# Substitutions in a minibinder against an archaeal AsnC/Lrp protein

The target was an archaeal transcription regulator AsnC/Lrp ligand binding domain-containing protein.

Target sequence: MVIGITMVKVVHGQERSVYCSIKGKDGILDVYHIFGEYDFFVVLQAEGLVKLSELMENIQETHNVVLARTILVGWDSGLQEHPAAKAQV

Starting binder sequence: SKLKLLRFYRRMGTILVNMSMALIAAGDPAKAAETRQYVSDVISFLRTSIATAEQLQIEIEEEGGDKFLMREAKELKKLTEKMLAKLEAQ

Predicted starting complex, target first:
């Protein structure tokens, strides 16, 4: 399993609607409502990088999402190696 | 809850900064652009953490000024500003 944080900007005034669209989806562990440049941080968990990318794209394509960027956090036990795994050494 | 959010930012900020510093220290020329992008995204996360800590202080004061939560929010801001300065100096 890989863990990522997706920083999400939404259309102003649509925060609750986007939250409801995202909350509870498979692979979404937590959604934090935040202040500043972004509106949400979404904690993602997926079986691999391909699945993580698909999940990030799904969030980006959600109605009223303006921008989404994902930061790779790391691996859960039993996960595949990632190109950034080199940084763990 | 506000405490959960403050602890989330503190934990994730520390992990992301440590990863950023490790990537910078590795100095792999073949991955230099990827490293710069990763660090740029972490900087955005830290700036958001600071802005959220500032907003939480306002909300905590409006809700009766819980001294423990106020201390946690102020400490997060201070820590995060140090981490941000460290990365921006790279």

All structures were predicted and all outcomes came from comparing those predictions; nothing was measured.

(1) Changing binder leucine 5 to lysine, aspartate 41 to tyrosine and phenylalanine 45 to leucine gave a far worse prediction. Leu5 had rested on target Tyr32, Asp41 had formed a salt bridge with target Arg69, and Phe45 had lain against target Ile5 and Phe41. The candidate could not be placed reliably, and no single substitution could be blamed.

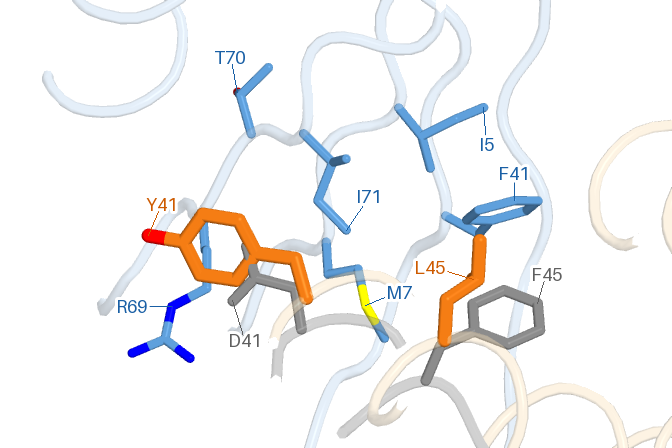
Aspartate 41 to tyrosine and phenylalanine 45 to leucine, with old side chains gray, new ones orange, and target residues including Ile5, Phe41 and Arg69 blue. Dashes in these pictures mark polar contacts in a single prediction; the text follows the consensus of the predictions, so the two can differ.

(2) With leucine 16 to isoleucine, alanine 22 to tyrosine and aspartate 28 to glutamine, the binder was predicted to grip less well than the incumbent, still the starting design. In helix 1, Ile16 kept the contacts with target Ile71 and Val73, and Tyr22 added one with target Pro83. Loop position 28 stayed unengaged. These contacts did not explain the decline.

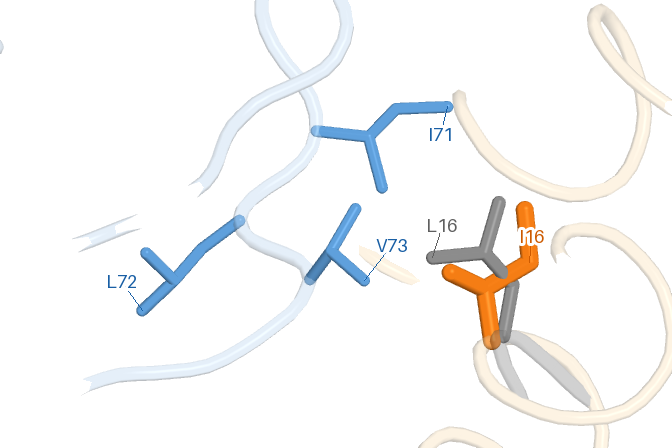
Leucine 16 to isoleucine, beside target Ile71, Leu72 and Val73.

(3) The effect of aspartate 41 to glutamine and glutamine 55 to arginine, both in helix 2, was greatly reduced predicted engagement, with no dependable binding arrangement. Neutral glutamine could not reproduce the salt bridge to target Arg69, a plausible cause, although replacing Gln55, which had leaned on target Phe35, may also have mattered.

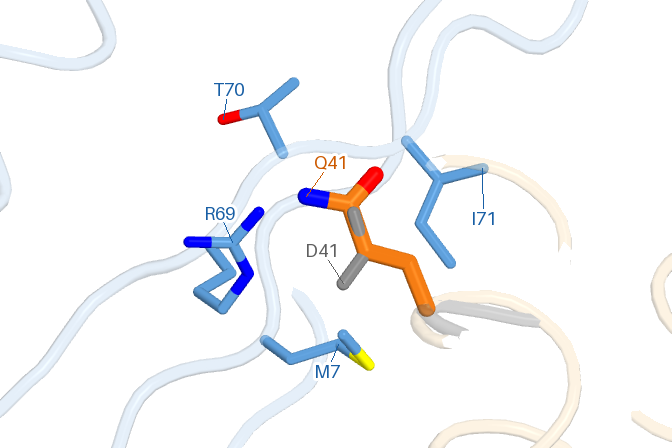
Aspartate 41 to glutamine, with target Met7, Arg69 and Ile71.

(4) When threonine 48 to asparagine was introduced alone, predicted binding improved. This helix 2 position kept its contacts with target Ile34 and Phe41, reached target Tyr38, and gained hydrogen bonds to the backbone of target Phe35 and Tyr38. The amide probably suited the exposed backbone of this loop better than threonine's shorter side chain. The candidate became the incumbent.

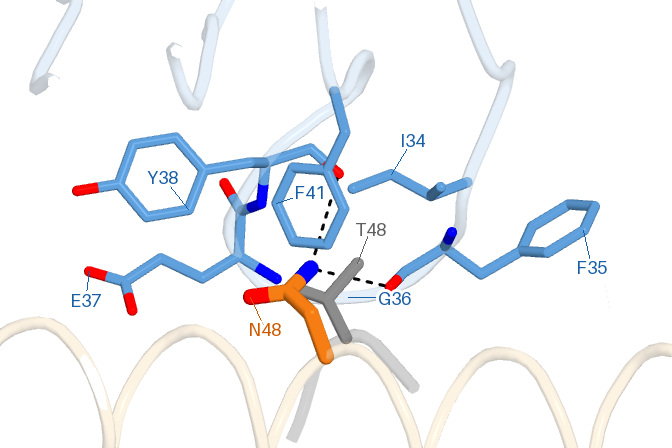
Threonine 48 to asparagine, with target Ile34 through Tyr38 and Phe41.

(5) Methionine 12 to aspartate, tyrosine 38 to phenylalanine and asparagine 48 to isoleucine made the modelled binder far inferior to the incumbent and left its placement uncertain. Each was a plausible liability. Asp12 put a charge where methionine had met target Ile5, binder Phe38 lacked the hydroxyl that presumably bonded to the backbone of target Leu72, and Ile48 had no amide for the target loop.

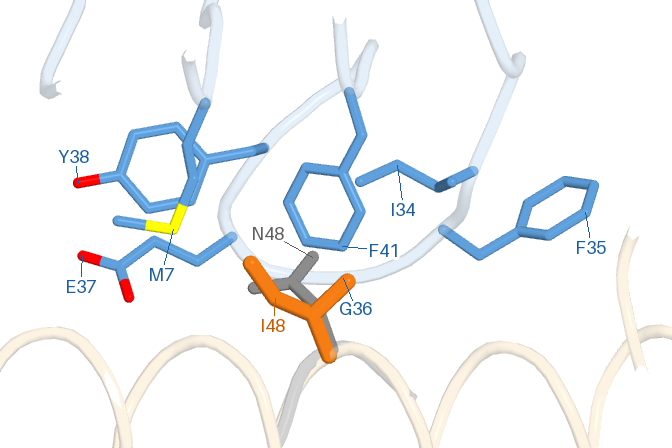
Asparagine 48 to isoleucine, with target Ile34 through Tyr38 and Phe41.

(6) For the candidate carrying alanine 30 to glutamate and glutamine 37 to glutamate, binding was expected to be weaker than the incumbent's. Loop position 30 made no lasting contact, and position 37 in helix 2 only grazed target Arg69 before and after. The added charge produced no salt bridge, and the contacts left the loss unexplained.

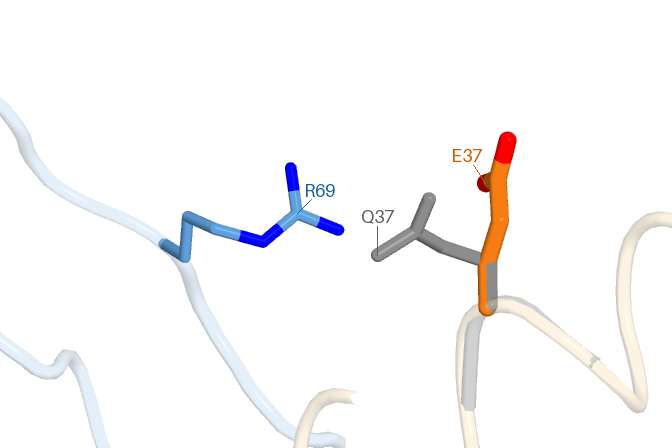
Glutamine 37 to glutamate, near target Arg69.

(7) Serine 20 to alanine in helix 1 and alanine 53 to valine in helix 2 made no appreciable difference to the prediction. Neither position engaged the target consistently in either form, and the incumbent was retained.

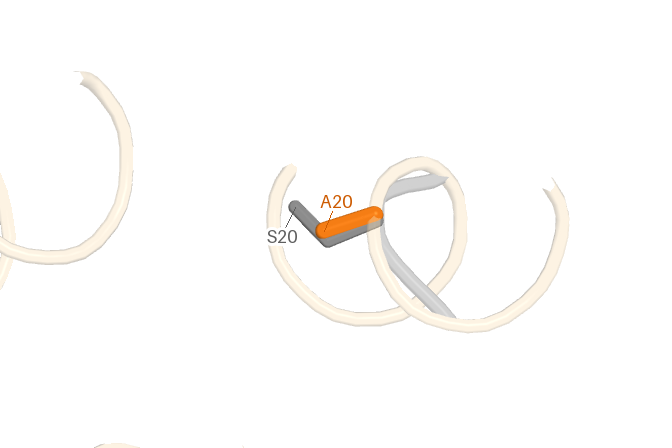
Serine 20 to alanine, with no target residue close enough to draw.

(8) With methionine 12 to glutamine, leucine 23 to phenylalanine and phenylalanine 45 to isoleucine, the predicted grip was far worse, and no trustworthy complex emerged. Met12 and Phe45 had both covered target Ile5, while Leu23 had touched target His82. Added polarity and a lost ring may have spoiled the hydrophobic fit around Ile5, but the three effects were inseparable.

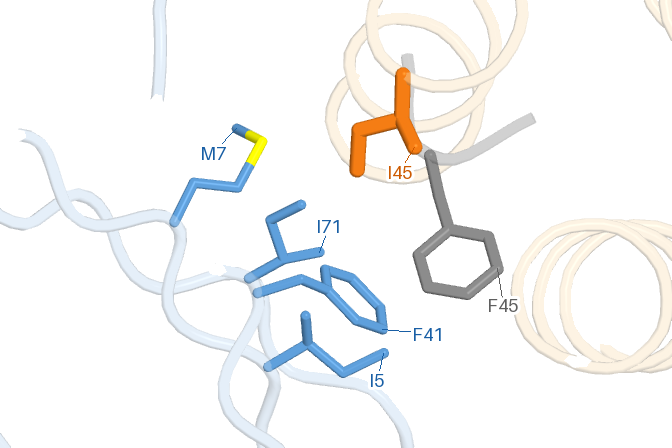
Phenylalanine 45 to isoleucine, with target Ile5, Met7, Phe41 and Ile71.

(9) The effect of tyrosine 38 to phenylalanine, serine 44 to methionine and phenylalanine 45 to methionine was a large fall in computed engagement, with the binder's position unresolved. The original helix 2 residues had bonded to the backbone of target Leu72, touched target Met7, and covered target Ile5 and Phe41, respectively. Losing the hydroxyl at 38 or the ring at 45 could have contributed.

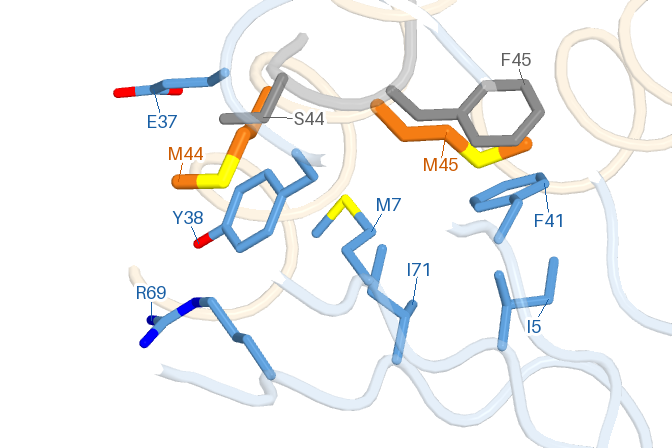
Serine 44 to methionine and phenylalanine 45 to methionine, with target Ile5, Met7, Tyr38 and Phe41.

(10) When methionine 19 to asparagine and serine 44 to isoleucine were introduced, predicted binding improved. Met19 in helix 1 had only brushed target Val73 and Glu81, whereas Asn19 hydrogen-bonded to the Val73 backbone. The more hydrophobic Ile44 kept target Met7 and added target Tyr38, although binder Asn48 lost its packing and hydrogen bond with that tyrosine. Either substitution might have supplied the gain, and both were carried forward.

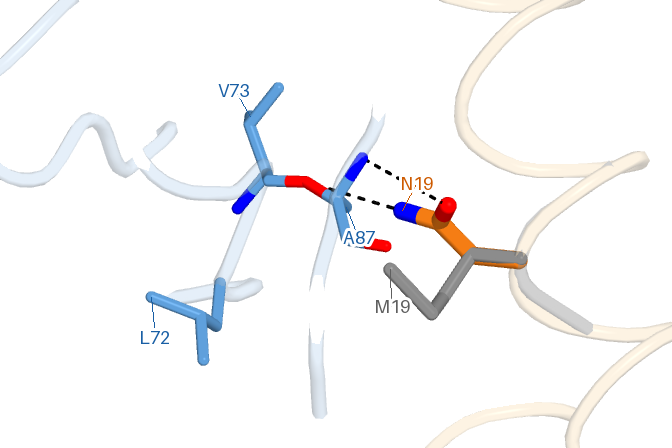
Methionine 19 to asparagine, with target Leu72, Val73 and Ala87.

(11) Arginine 10 to alanine left the binder on par with the incumbent in predicted binding. This helix 1 position had no persistent target partner before or after, so its long, charged side chain appeared dispensable. The substitution was not kept.

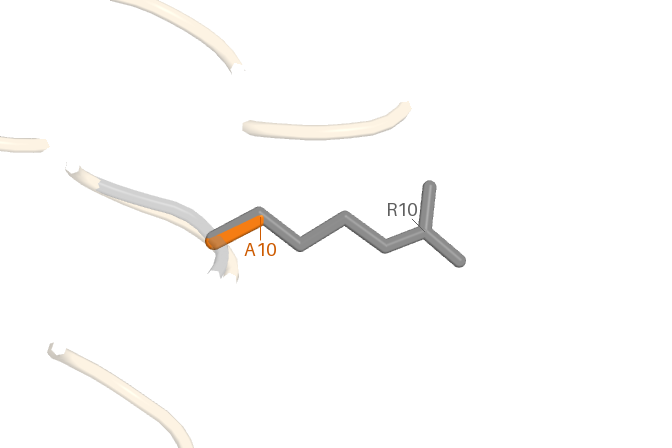
Arginine 10 to alanine, with no target residue within drawing range.

(12) For the leucine 56 to valine candidate, expected binding was about equal to the incumbent's. The shorter side chain in helix 2 gave up leucine's contact with target Phe35, suggesting that this contact contributed little. The incumbent stood.

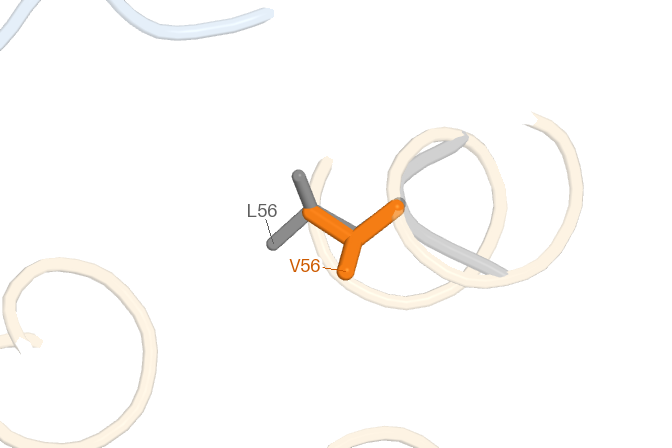
Leucine 56 to valine, with no target residue near enough to show.

(13) Valine 42 to alanine gave a far worse prediction. Val42 in helix 2 had only skimmed target Ile71, yet more than that contact disappeared: binder Leu16 no longer packed against target Val73, nor binder Tyr38 against target Leu72. The valine's bulk probably held neighbouring interface residues in position.

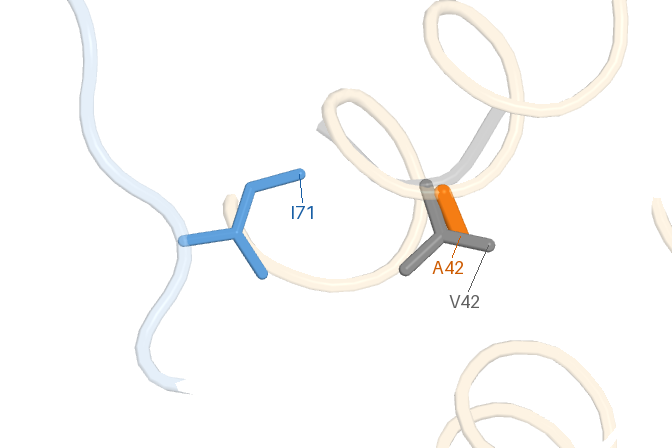
Valine 42 to alanine, near target Ile71.

(14) With glutamate 61 to isoleucine and glutamate 63 to aspartate, the binder was predicted to grip about as well as the incumbent. Both positions lay late in helix 2 and made no sustained target contact. Neither substitution was adopted.

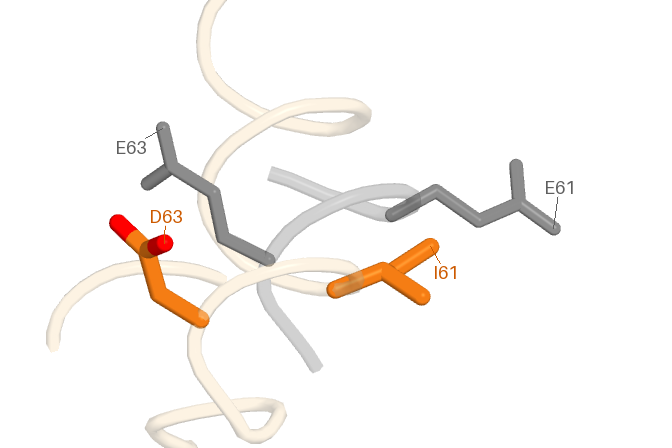
Glutamate 61 to isoleucine and glutamate 63 to aspartate, with no target residue close enough to draw.

(15) The effect of tyrosine 9 to leucine, lysine 77 to alanine and lysine 86 to glutamate was greatly improved predicted engagement. Leu9 in helix 1 kept target Phe41 but released target Ile34. Meanwhile, binder Asn48 gained contact with target Gly36 and hydrogen bonds to the backbone of target Glu37 and Tyr38. The smaller leucine may have let that loop settle against Asn48. The other two positions, in helix 3, had no regular target contact, but their contribution could not be excluded. All three substitutions entered the incumbent.

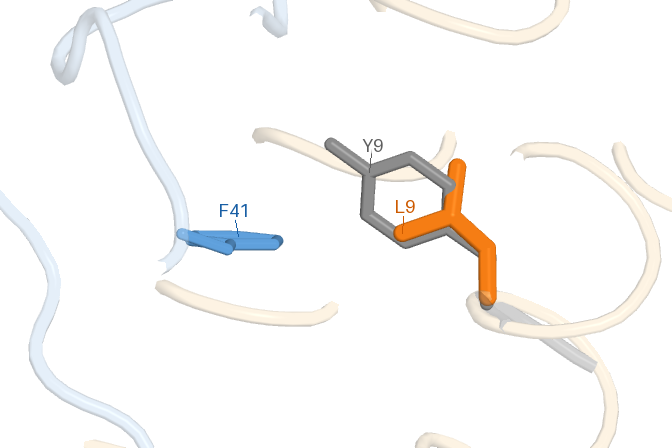
Tyrosine 9 to leucine, beside target Phe41.

(16) When valine 42 to leucine was introduced, predicted binding stayed about the same. Leu42 still made only glancing contact with target Ile71, and binder Phe45 additionally reached target Met7. Together with the alanine result, this suggested a need for hydrophobic bulk that either residue could meet. Valine was retained.

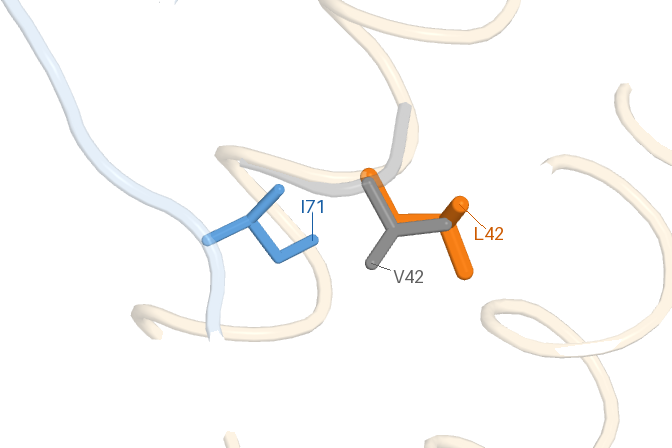
Valine 42 to leucine, near target Ile71.

(17) Aspartate 41 to glycine, valine 42 to aspartate and phenylalanine 45 to tryptophan made the modelled binder far inferior to the incumbent. Trp45 still covered target Ile5 and Phe41, but Gly41 forfeited the salt bridge to target Arg69, and binder Leu16 lost target Val73. New hydrogen bonds to Arg69 from binder Ser40 and the Gln37 backbone apparently did not compensate. A charge at position 42 may also have disturbed the supporting packing.

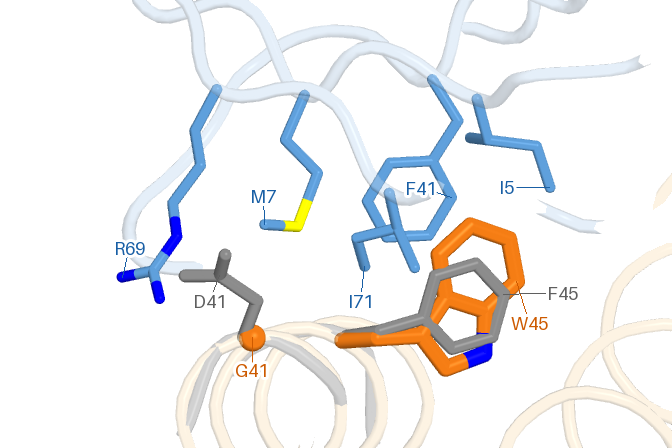
Aspartate 41 to glycine and phenylalanine 45 to tryptophan, with target Ile5, Phe41 and Arg69.

(18) For the candidate with methionine 12 to phenylalanine, tyrosine 38 to arginine and glutamate 59 to glutamine, expected binding was comparable to the incumbent's. Phe12 preserved the hydrophobic contacts with target Ile5 and Val73. Arg38 lost tyrosine's packing against target Ile71 and Leu72 but kept the hydrogen bond to the Leu72 backbone, while binder Val42 settled onto Ile71, perhaps compensating. Position 59 still only grazed target Phe35. None of the substitutions was kept.

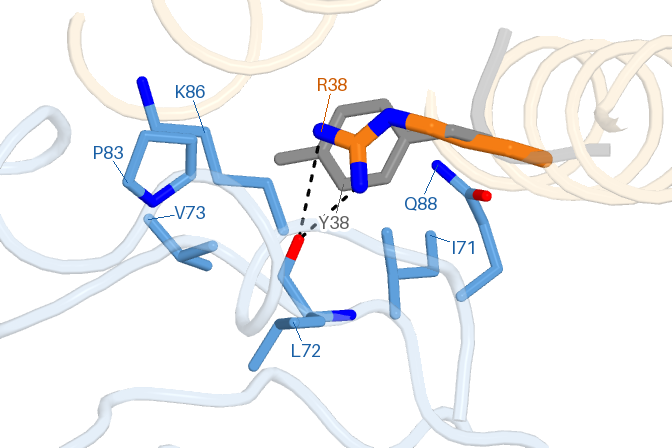
Tyrosine 38 to arginine, with target residues including Ile71, Leu72 and Val73.

The best design overall combined tyrosine 9 to leucine, methionine 19 to asparagine, serine 44 to isoleucine, threonine 48 to asparagine, lysine 77 to alanine and lysine 86 to glutamate. It was predicted to bind far better than the starting design, through a confidently modelled interface.

Final binder sequence: SKLKLLRFLRRMGTILVNNSMALIAAGDPAKAAETRQYVSDVIIFLRNSIATAEQLQIEIEEEGGDKFLMREAKELAKLTEKMLAELEAQ

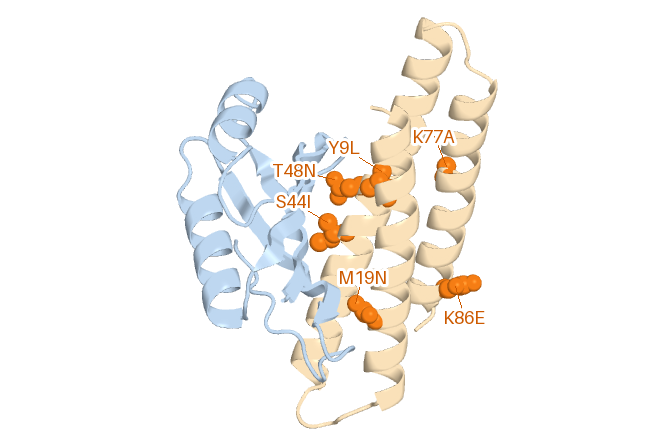
The whole final complex, with the target pale blue, the binder pale orange and side chains that differ from the start as orange spheres.

The predictions favored hydrophobic side chains over the target's strands. Binder Leu5, Phe8, Leu9 and Phe45 covered the patch formed by target Ile5, Tyr32, Phe41 and Val43. Binder Met12 and Leu16 extended this cover to target Ile71 and Val73, and Ile44 met target Met7 and the loop residue Tyr38. In support, binder position 42 appeared to need the bulk of valine or leucine.

Around this core, the predictions favored polar groups that reached the target backbone. Asparagine at binder position 48, facing the target loop from Ile34 to Tyr38, was the only gain isolated by a single substitution. Binder Asn19 bonded to target Val73, Thr52 to target Phe35, and a donor at position 38, tyrosine or arginine, to target Leu72. Salt bridges joined binder Lys4 to target Asp30 and binder Asp41 to target Arg69.

The clearest change to avoid was shrinking binder Val42 to alanine. The predictions also disfavored candidates that replaced Asp41 or Phe45, made position 12 polar, or removed the donor at position 38, although those changes were only tested alongside others.